# Mutating a minibinder against a gammaproteobacterial lipoprotein

The target is a lipoprotein from Gammaproteobacteria, possibly a single domain of it: MFKFSTLFFVFFFLGCSSEPKEDLTNVFGIHIGKAVPDVYLKTRTEEYPTRIISLDVKENDELNVFNSFIIQIIESNKAVYSIIAEKKYVSANDCNAAFQDLYLLLNEKYEHLKQTRELNVDGKVISADDGYKSSNGKYHLRFGCSIDDEGANNLNLTLWDVELKIEVDNLWSKFTANK

The starting minibinder, our first template, is: MKEKLTPTQRAAIRLLRLNARKRKKFPFDPEKGTVTLTADGKAVKLKVVSGDYIALPGGYELRVEKDYVLLRR

Modelled complex:
Amino acid sequence: MFKFSTLFFVFFFLGCSSEPKEDLTNVFGIHIGKAVPDVYLKTRTEEYPTRIISLDVKENDELNVFNSFIIQIIESNKAVYSIIAEKKYVSANDCNAAFQDLYLLLNEKYEHLKQTRELNVDGKVISADDGYKSSNGKYHLRFGCSIDDEGANNLNLTLWDVELKIEVDNLWSKFTANK
Amino acid sequence: MKEKLTPTQRAAIRLLRLNARKRKKFPFDPEKGTVTLTADGKAVKLKVVSGDYIALPGGYELRVEKDYVLLRR
């Protein structure tokens, strides 16, 4: 009887959070850990050891929290090691509300990494985020609100493959040493 | 309504982006949690509360090491 009531409450929340827009490892056919599809390389400008691909999505897709994406790849094999998702808000209140909604969704799938991180200038927080990891530790994720130099608030989320990010750090170390 | 920024705060945000494009390292004071960014003779002090990475708009990041920070994209 007690477990049935608790299970009903949990199922209600899980049902609400099972919307398709929650899949952050698969963005428009782009999968972390796999080569980015050739269609996204059409106007190819190689950039070693890593390349950035920017994608903007039309605002009328109500299934997406984010409408600007930055895909980071290892140039040599085109493997996606990081996906960055952003949404610009005019006000801090709107960004904070969206942050709280995302926080509720992420707590169901990811383990919170203990502490908020922030960057401060003259008493003003200009960037703050929370860190998370997947249950198997393969993916790390950070998200929060930050302020650009025009005063607009960005909700930003960065998801990355931990092992590929270490490989990227090594590639950049070698690349910089050879200069 | 957009945030009202002081000239120092606006300069700090611009310096973060500029120095991250150049993948610059700056000394970090781990006891005070501060880093000073410089560009074109201007200096701006930032406080980093904690953590190894702080994500910034546009895919930039600030990575904290023991006694320096690395700004990069």

Every structure and binding effect here is computed rather than measured.

## Lysine 4 to asparagine, alanine 12 to lysine

The binder's loop residue Lys4 grazes target Lys124, while Ala12, in its first helix, rests against target Val121. Imagine mutating lysine 4 to asparagine and alanine 12 to lysine. How would affinity compare?

It is predicted to be far lower. The variant cannot be placed reliably on the target, so its contacts are unknown. A long, charged side chain may fit poorly beside Val121, but neither mutation is tested alone.

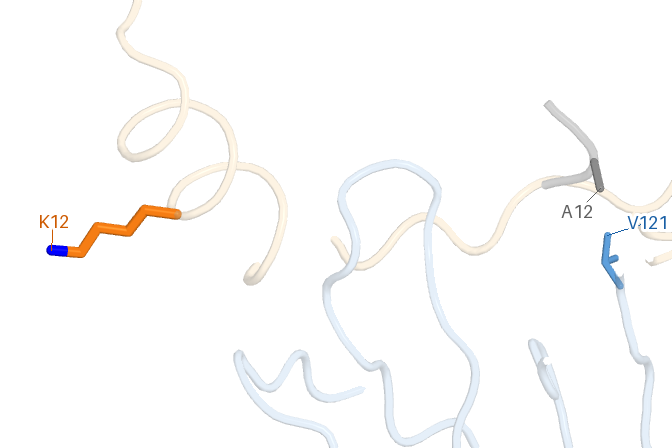
Alanine 12 to lysine near target Val121, with the variant laid onto the earlier pose and the old side chain in gray, the new in orange and the target in blue. Here and below, any dashes link polar atoms that lie close in one sampled model; the text goes by what most predictions agree on, which may be fewer bonds.

## Glutamate 3 to lysine, valine 44 to threonine

The binder's loop residue Glu3 forms a salt bridge with target Lys124, lies against Ile147 and shares a backbone hydrogen bond with Gly151. Its Val44, in strand 2, has no lasting contact. Does mutating glutamate 3 to lysine and valine 44 to threonine leave less affinity?

Yes, the prediction is for less. Lys3 makes no stable contact, and Thr44 only brushes target Val121 and Asp122. The charge reversal beside Lys124 is the likelier cause.

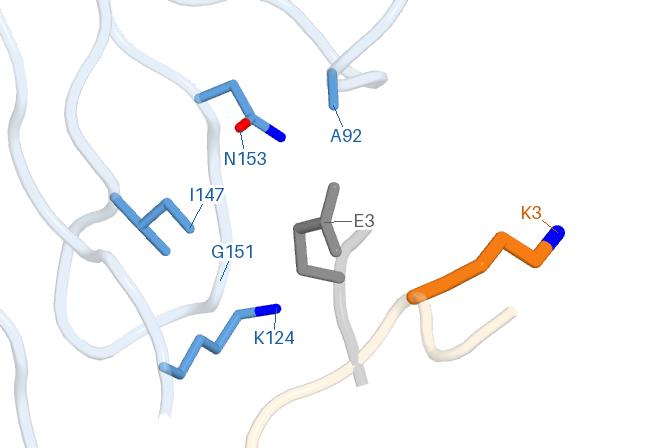
Glutamate 3 to lysine, with target Ala92, Lys124, Ile147, Gly151 and Asn153.

## Lysine 45 to isoleucine

Lys45, in the binder's strand 2, just reaches target Val121. Is binding lower or higher after mutating lysine 45 to isoleucine?

Predicted binding is higher, and this becomes the template. The Ile45 backbone hydrogen-bonds to that of target Asp122, and binder Gln9 shifts its hydrogen bond from Val121 to Asp122. Beta-branched residues favor strands, so isoleucine may help by steadying the backbone for pairing.

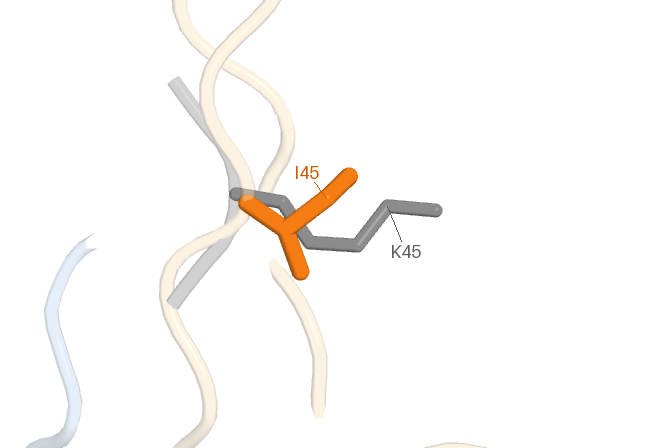
Lysine 45 to isoleucine, with no target residue close enough to be drawn.

## Lysine 4 to arginine, alanine 12 to glutamine, arginine 23 to histidine

The binder's Lys4 and Ala12 now skim target Lys124 and Val121, respectively, and its loop residue Arg23 leans on target Trp172. Picture mutating lysine 4 to arginine, alanine 12 to glutamine and arginine 23 to histidine. Where would affinity stand?

It is computed to be much lower. Gln12 meets target Val121, His23 meets Tyr48 and Trp172, and Arg4 stays marginal. However, binder Ile45 and Lys47 lose their backbone bonds to target Asp122 and Asn120. Extra bulk at position 12 may pry the paired strands apart, though the other mutations could contribute.

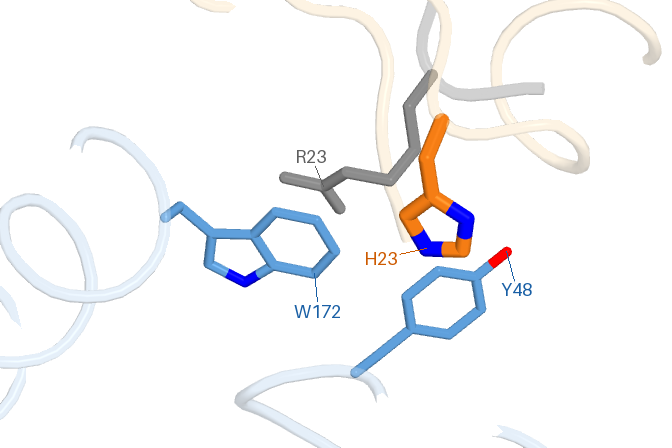
Arginine 23 to histidine, with target Tyr48 and Trp172.

## Glutamate 3 to glutamine, isoleucine 45 to serine, lysine 47 to valine

Binder Glu3 pairs with target Lys124, while Ile45 and Lys47 bond to the backbone of target Asp122 and Asn120. Does a variant with glutamate 3 to glutamine, isoleucine 45 to serine and lysine 47 to valine retain less affinity?

Yes, it is expected to retain less. Both strand bonds survive, and Gln3 hydrogen-bonds to target Lys124 and Asn153. Losing the salt bridge could explain the decline, as could serine's weaker preference for strands.

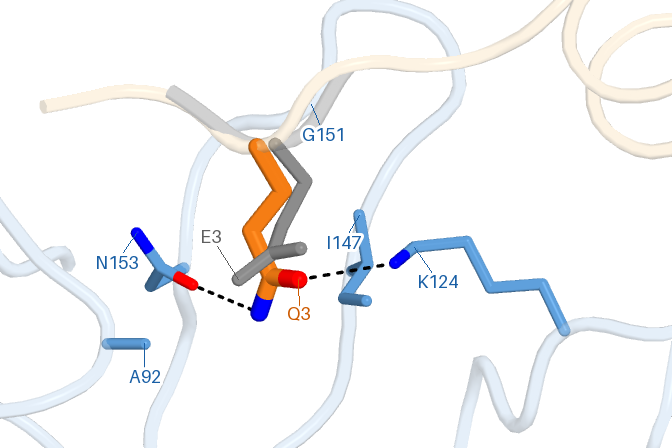
Glutamate 3 to glutamine, with target Ala92, Lys124, Ile147, Gly151 and Asn153.

## Lysine 2 to tyrosine, glutamate 3 to arginine, leucine 62 to phenylalanine

In the binder's opening loop, Lys2 touches target Gly151 and bonds to the Val90 backbone, and Glu3 holds target Lys124. Binder Leu62, in strand 4, sits against target Leu119. Does binding fall or rise with lysine 2 to tyrosine, glutamate 3 to arginine and leucine 62 to phenylalanine?

Modelled binding falls sharply. Phe62 still meets Leu119, but Tyr2 lets go and Arg3 scarcely reaches Lys124. Every replacement of Glu3 so far accompanies a loss, suggesting that its negative charge matters, although it never changes alone.

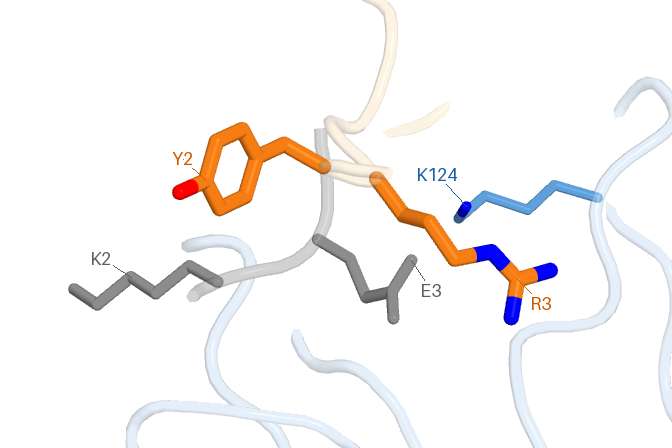
Glutamate 3 to arginine and lysine 2 to tyrosine, with target Lys124 and the old binder laid onto the new pose.

## Arginine 10 to proline, arginine 14 to methionine, lysine 47 to aspartate

From the binder's first helix, Arg10 hydrogen-bonds to the backbone of target Asp149 and Arg14 forms a salt bridge with it. Binder Lys47 pairs with target Asn120. Suppose we mutate arginine 10 to proline, arginine 14 to methionine and lysine 47 to aspartate. What happens to affinity?

The prediction is a large drop, with no trustworthy pose. Each mutation is suspect: proline disrupts helices, methionine cannot form a salt bridge, and aspartate suits strands poorly.

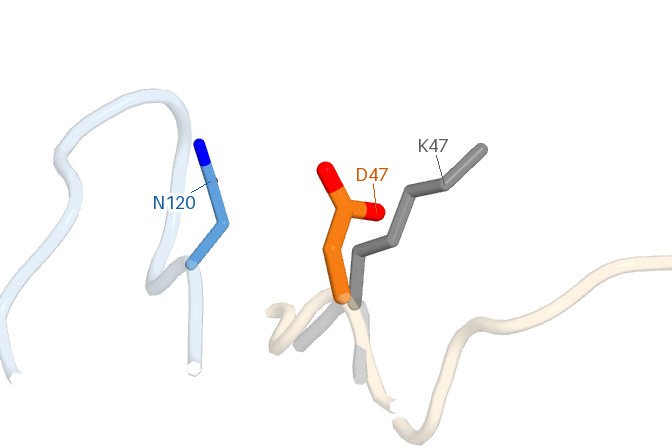
Lysine 47 to aspartate near target Asn120, with the variant laid onto the earlier pose.

## Lysine 2 to glutamine, proline 57 to valine

Binder Lys2 contacts target Val90 and Gly151, and Pro57, in the loop after strand 3, nestles against target Ser146, Asp148 and Asn154. Is less affinity left after lysine 2 to glutamine and proline 57 to valine?

Yes, far less is predicted. Gln2 keeps only Gly151, and Val57 shifts to target Ile147 and Asp148. Nearby, binder Ala55 and Gly58 lose their backbone bonds to target Ser127 and Glu86. Proline's rigid ring may be what keeps this stretch aligned.

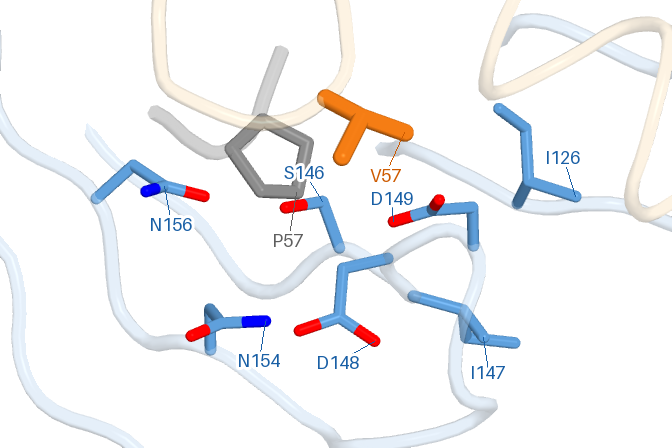
Proline 57 to valine, with target Ile126, Ser146, Ile147, Asp148, Asp149, Asn154 and Asn156.

## Lysine 2 to glutamate, glycine 51 to glutamate

Binder Lys2 still lies by target Val90 and Gly151, while Gly51, in the loop before strand 3, lightly touches target Arg117. Is binding weaker or stronger after lysine 2 to glutamate and glycine 51 to glutamate?

Computed binding is stronger, and both mutations enter the template. Glu2 rests on Val90 and Gly151, and Glu51 has no persistent contact. Elsewhere, binder Ser50 meets target Arg117 and binder Glu61 gains a salt bridge with target Lys165. These contacts do not show which mutation helps.

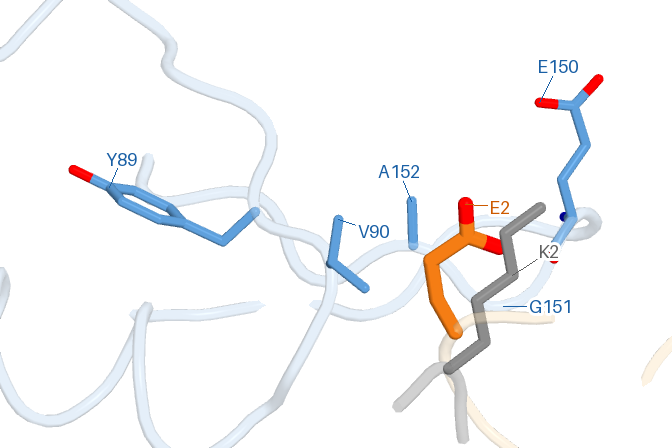
Lysine 2 to glutamate, with target Tyr89, Val90, Glu150, Gly151 and Ala152.

## Alanine 55 to proline

In the binder's strand 3, the Ala55 backbone hydrogen-bonds to target Ser127. Imagine a version differing only by alanine 55 to proline. How does its affinity compare?

It is predicted to be lower. The bond disappears, and Pro55 only grazes target Arg117, Ser127 and Asp129. Proline has no backbone amide hydrogen and distorts strands, which probably accounts for the loss.

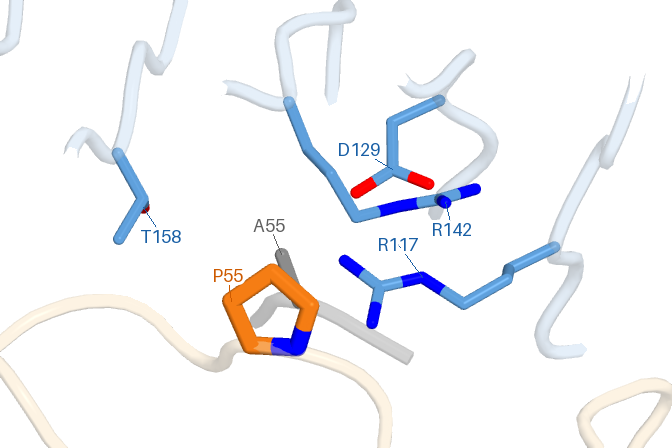
Alanine 55 to proline, with target Arg117, Asp129, Arg142 and Thr158.

## Arginine 23 to lysine, tyrosine 53 to phenylalanine, alanine 55 to phenylalanine

Binder Arg23 touches target Trp172. In the binder's strand 3, Tyr53 lies against target Arg142 and Trp160, and Ala55 bonds to target Ser127. Do arginine 23 to lysine, tyrosine 53 to phenylalanine and alanine 55 to phenylalanine together reduce affinity?

No, predicted affinity rises, and all three join the template. Lys23 reaches target Phe175 and Thr176, hydrogen-bonding to the former's backbone, while Phe53 sits against Arg117 and Trp160. Phe55 keeps the Ser127 bond and spreads across target Arg142, Thr158, Trp160 and Lys165. Its ring plausibly covers surface that alanine leaves bare, but this step cannot divide the credit.

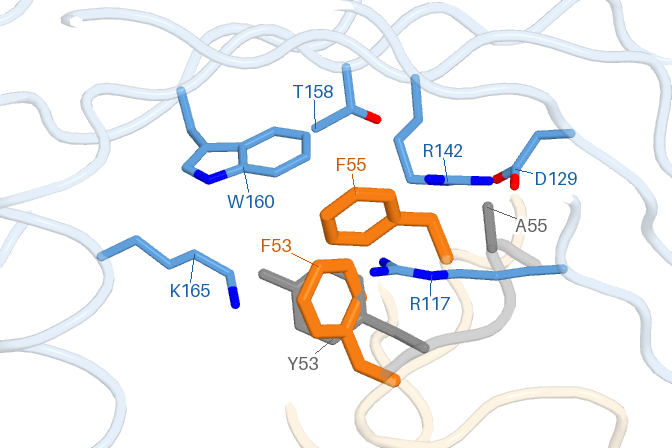
Alanine 55 to phenylalanine and tyrosine 53 to phenylalanine, with target Arg117, Asp129, Arg142, Thr158, Trp160 and Lys165.

## Isoleucine 45 to valine

Binder Ile45 pairs its backbone with target Asp122. Is binding lower or higher after isoleucine 45 to valine?

Neither: it is modelled as essentially the same, and the template keeps isoleucine. Val45 makes the same bond, consistent with this position needing a strand-forming residue more than a particular side-chain contact.

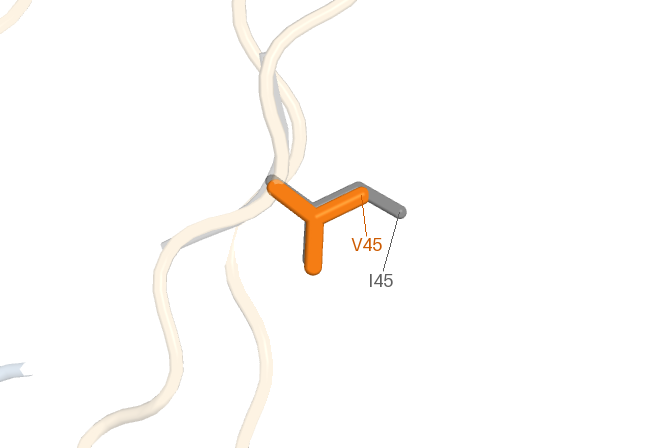
Isoleucine 45 to valine, with no target residue near enough to appear.

## Phenylalanine 55 to leucine

Binder Phe55 bonds to target Ser127 and covers Arg142, Thr158, Trp160 and Lys165. Consider mutating phenylalanine 55 to leucine alone. How would affinity change?

It is expected to fall. Leu55 keeps the backbone bond but lies against only target Asn156 and Thr158, while binder Asp52 and Phe53 take up contact with Arg142. A hydrophobic side chain seems insufficient here; the broad aromatic ring probably fits better among the tryptophan and the long basic side chains.

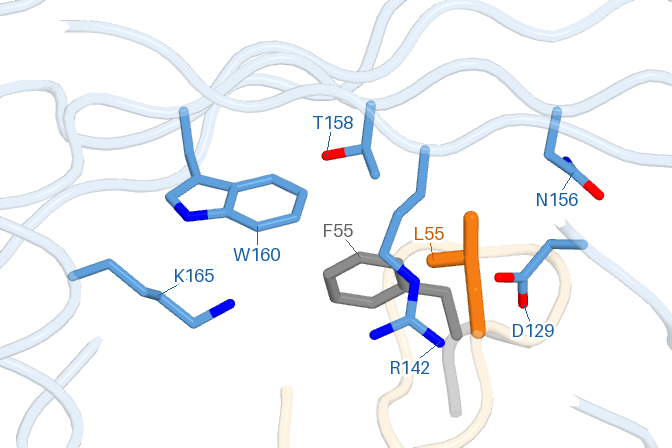
Phenylalanine 55 to leucine, with target Asp129, Arg142, Asn156, Thr158, Trp160 and Lys165.

## Glycine 58 to arginine

The backbone of the binder's loop residue Gly58 hydrogen-bonds to target Glu86. Does the glycine 58 to arginine variant retain less affinity?

Yes, less is predicted. Arg58 keeps that bond but forms no salt bridge, despite acidic target residues nearby, and binder Leu62 loses touch with target Leu119. The loop may need a shape that glycine adopts more easily.

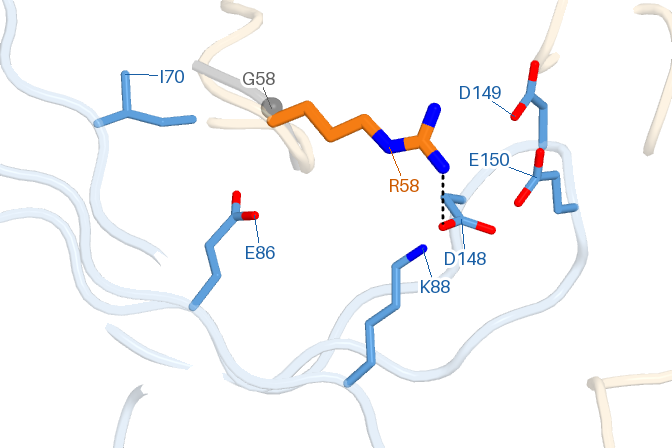
Glycine 58 to arginine, with target Ile70, Glu86, Lys88, Asp148, Asp149 and Glu150.

## Arginine 63 to phenylalanine

Arg63, in the binder's strand 4, forms a salt bridge with target Asp169 while sitting near the like-charged Lys165. Does binding go down or up with arginine 63 to phenylalanine?

Computed binding goes down. Phe63 lies against Asp169 without balancing its charge. Losing the salt bridge apparently outweighs any relief from repulsion by Lys165.

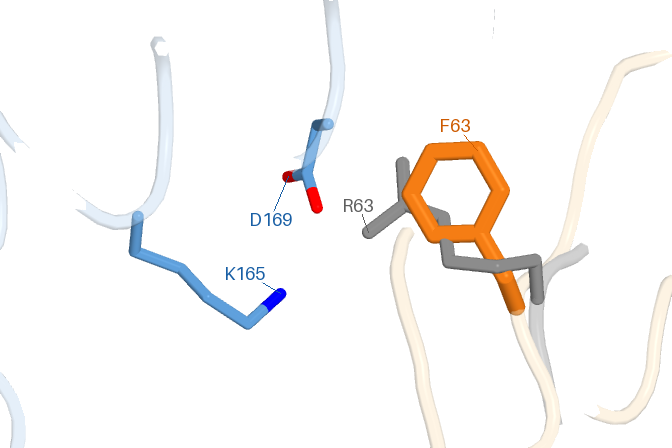
Arginine 63 to phenylalanine, with target Lys165 and Asp169.

## What this target wants from a binder

The best design carries lysine 2 to glutamate, arginine 23 to lysine, lysine 45 to isoleucine, glycine 51 to glutamate, tyrosine 53 to phenylalanine and alanine 55 to phenylalanine. It is predicted to bind far better than the start, with a confidently modelled interface.

Its sequence is: MEEKLTPTQRAAIRLLRLNARKKKKFPFDPEKGTVTLTADGKAVILKVVSEDFIFLPGGYELRVEKDYVLLRR

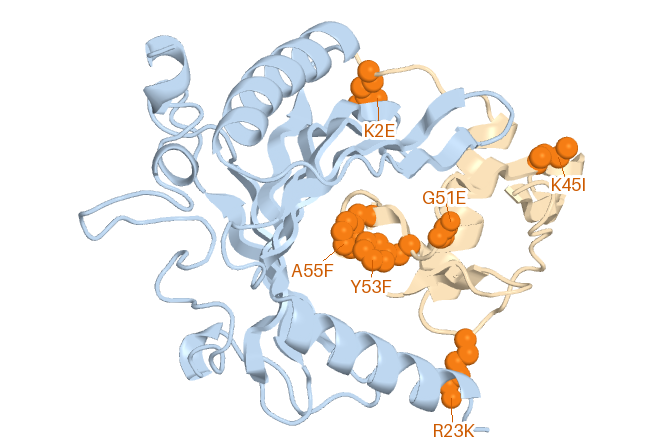
The final complex, with the target in pale blue, the binder in pale orange and side chains that differ from the start as orange spheres.

The predictions favor a binder strand whose positions 45, 47 and 49 pair with the backbone of target Asp122, Asn120 and Glu118, with isoleucine or valine at 45. Alongside, the binder's hydrophobic Leu46, Ile54, Leu56 and Leu62 gather around target Leu119, though their contribution is never isolated. At binder position 55, the predictions favor phenylalanine reaching target Trp160, with its backbone free to bond to Ser127, followed by a loop that keeps Pro57 and Gly58.

They also favor matched charges: binder Glu3 facing target Lys124, the helix arginines 10, 14 and 17 around target Asp149, and binder Arg63 facing target Asp169. Single mutations argue against proline or leucine at 55, arginine at 58 and phenylalanine at 63. Combined mutations suggest, less firmly, avoiding a positive charge at 3, bulk at 12, proline in the first helix and replacement of Pro57.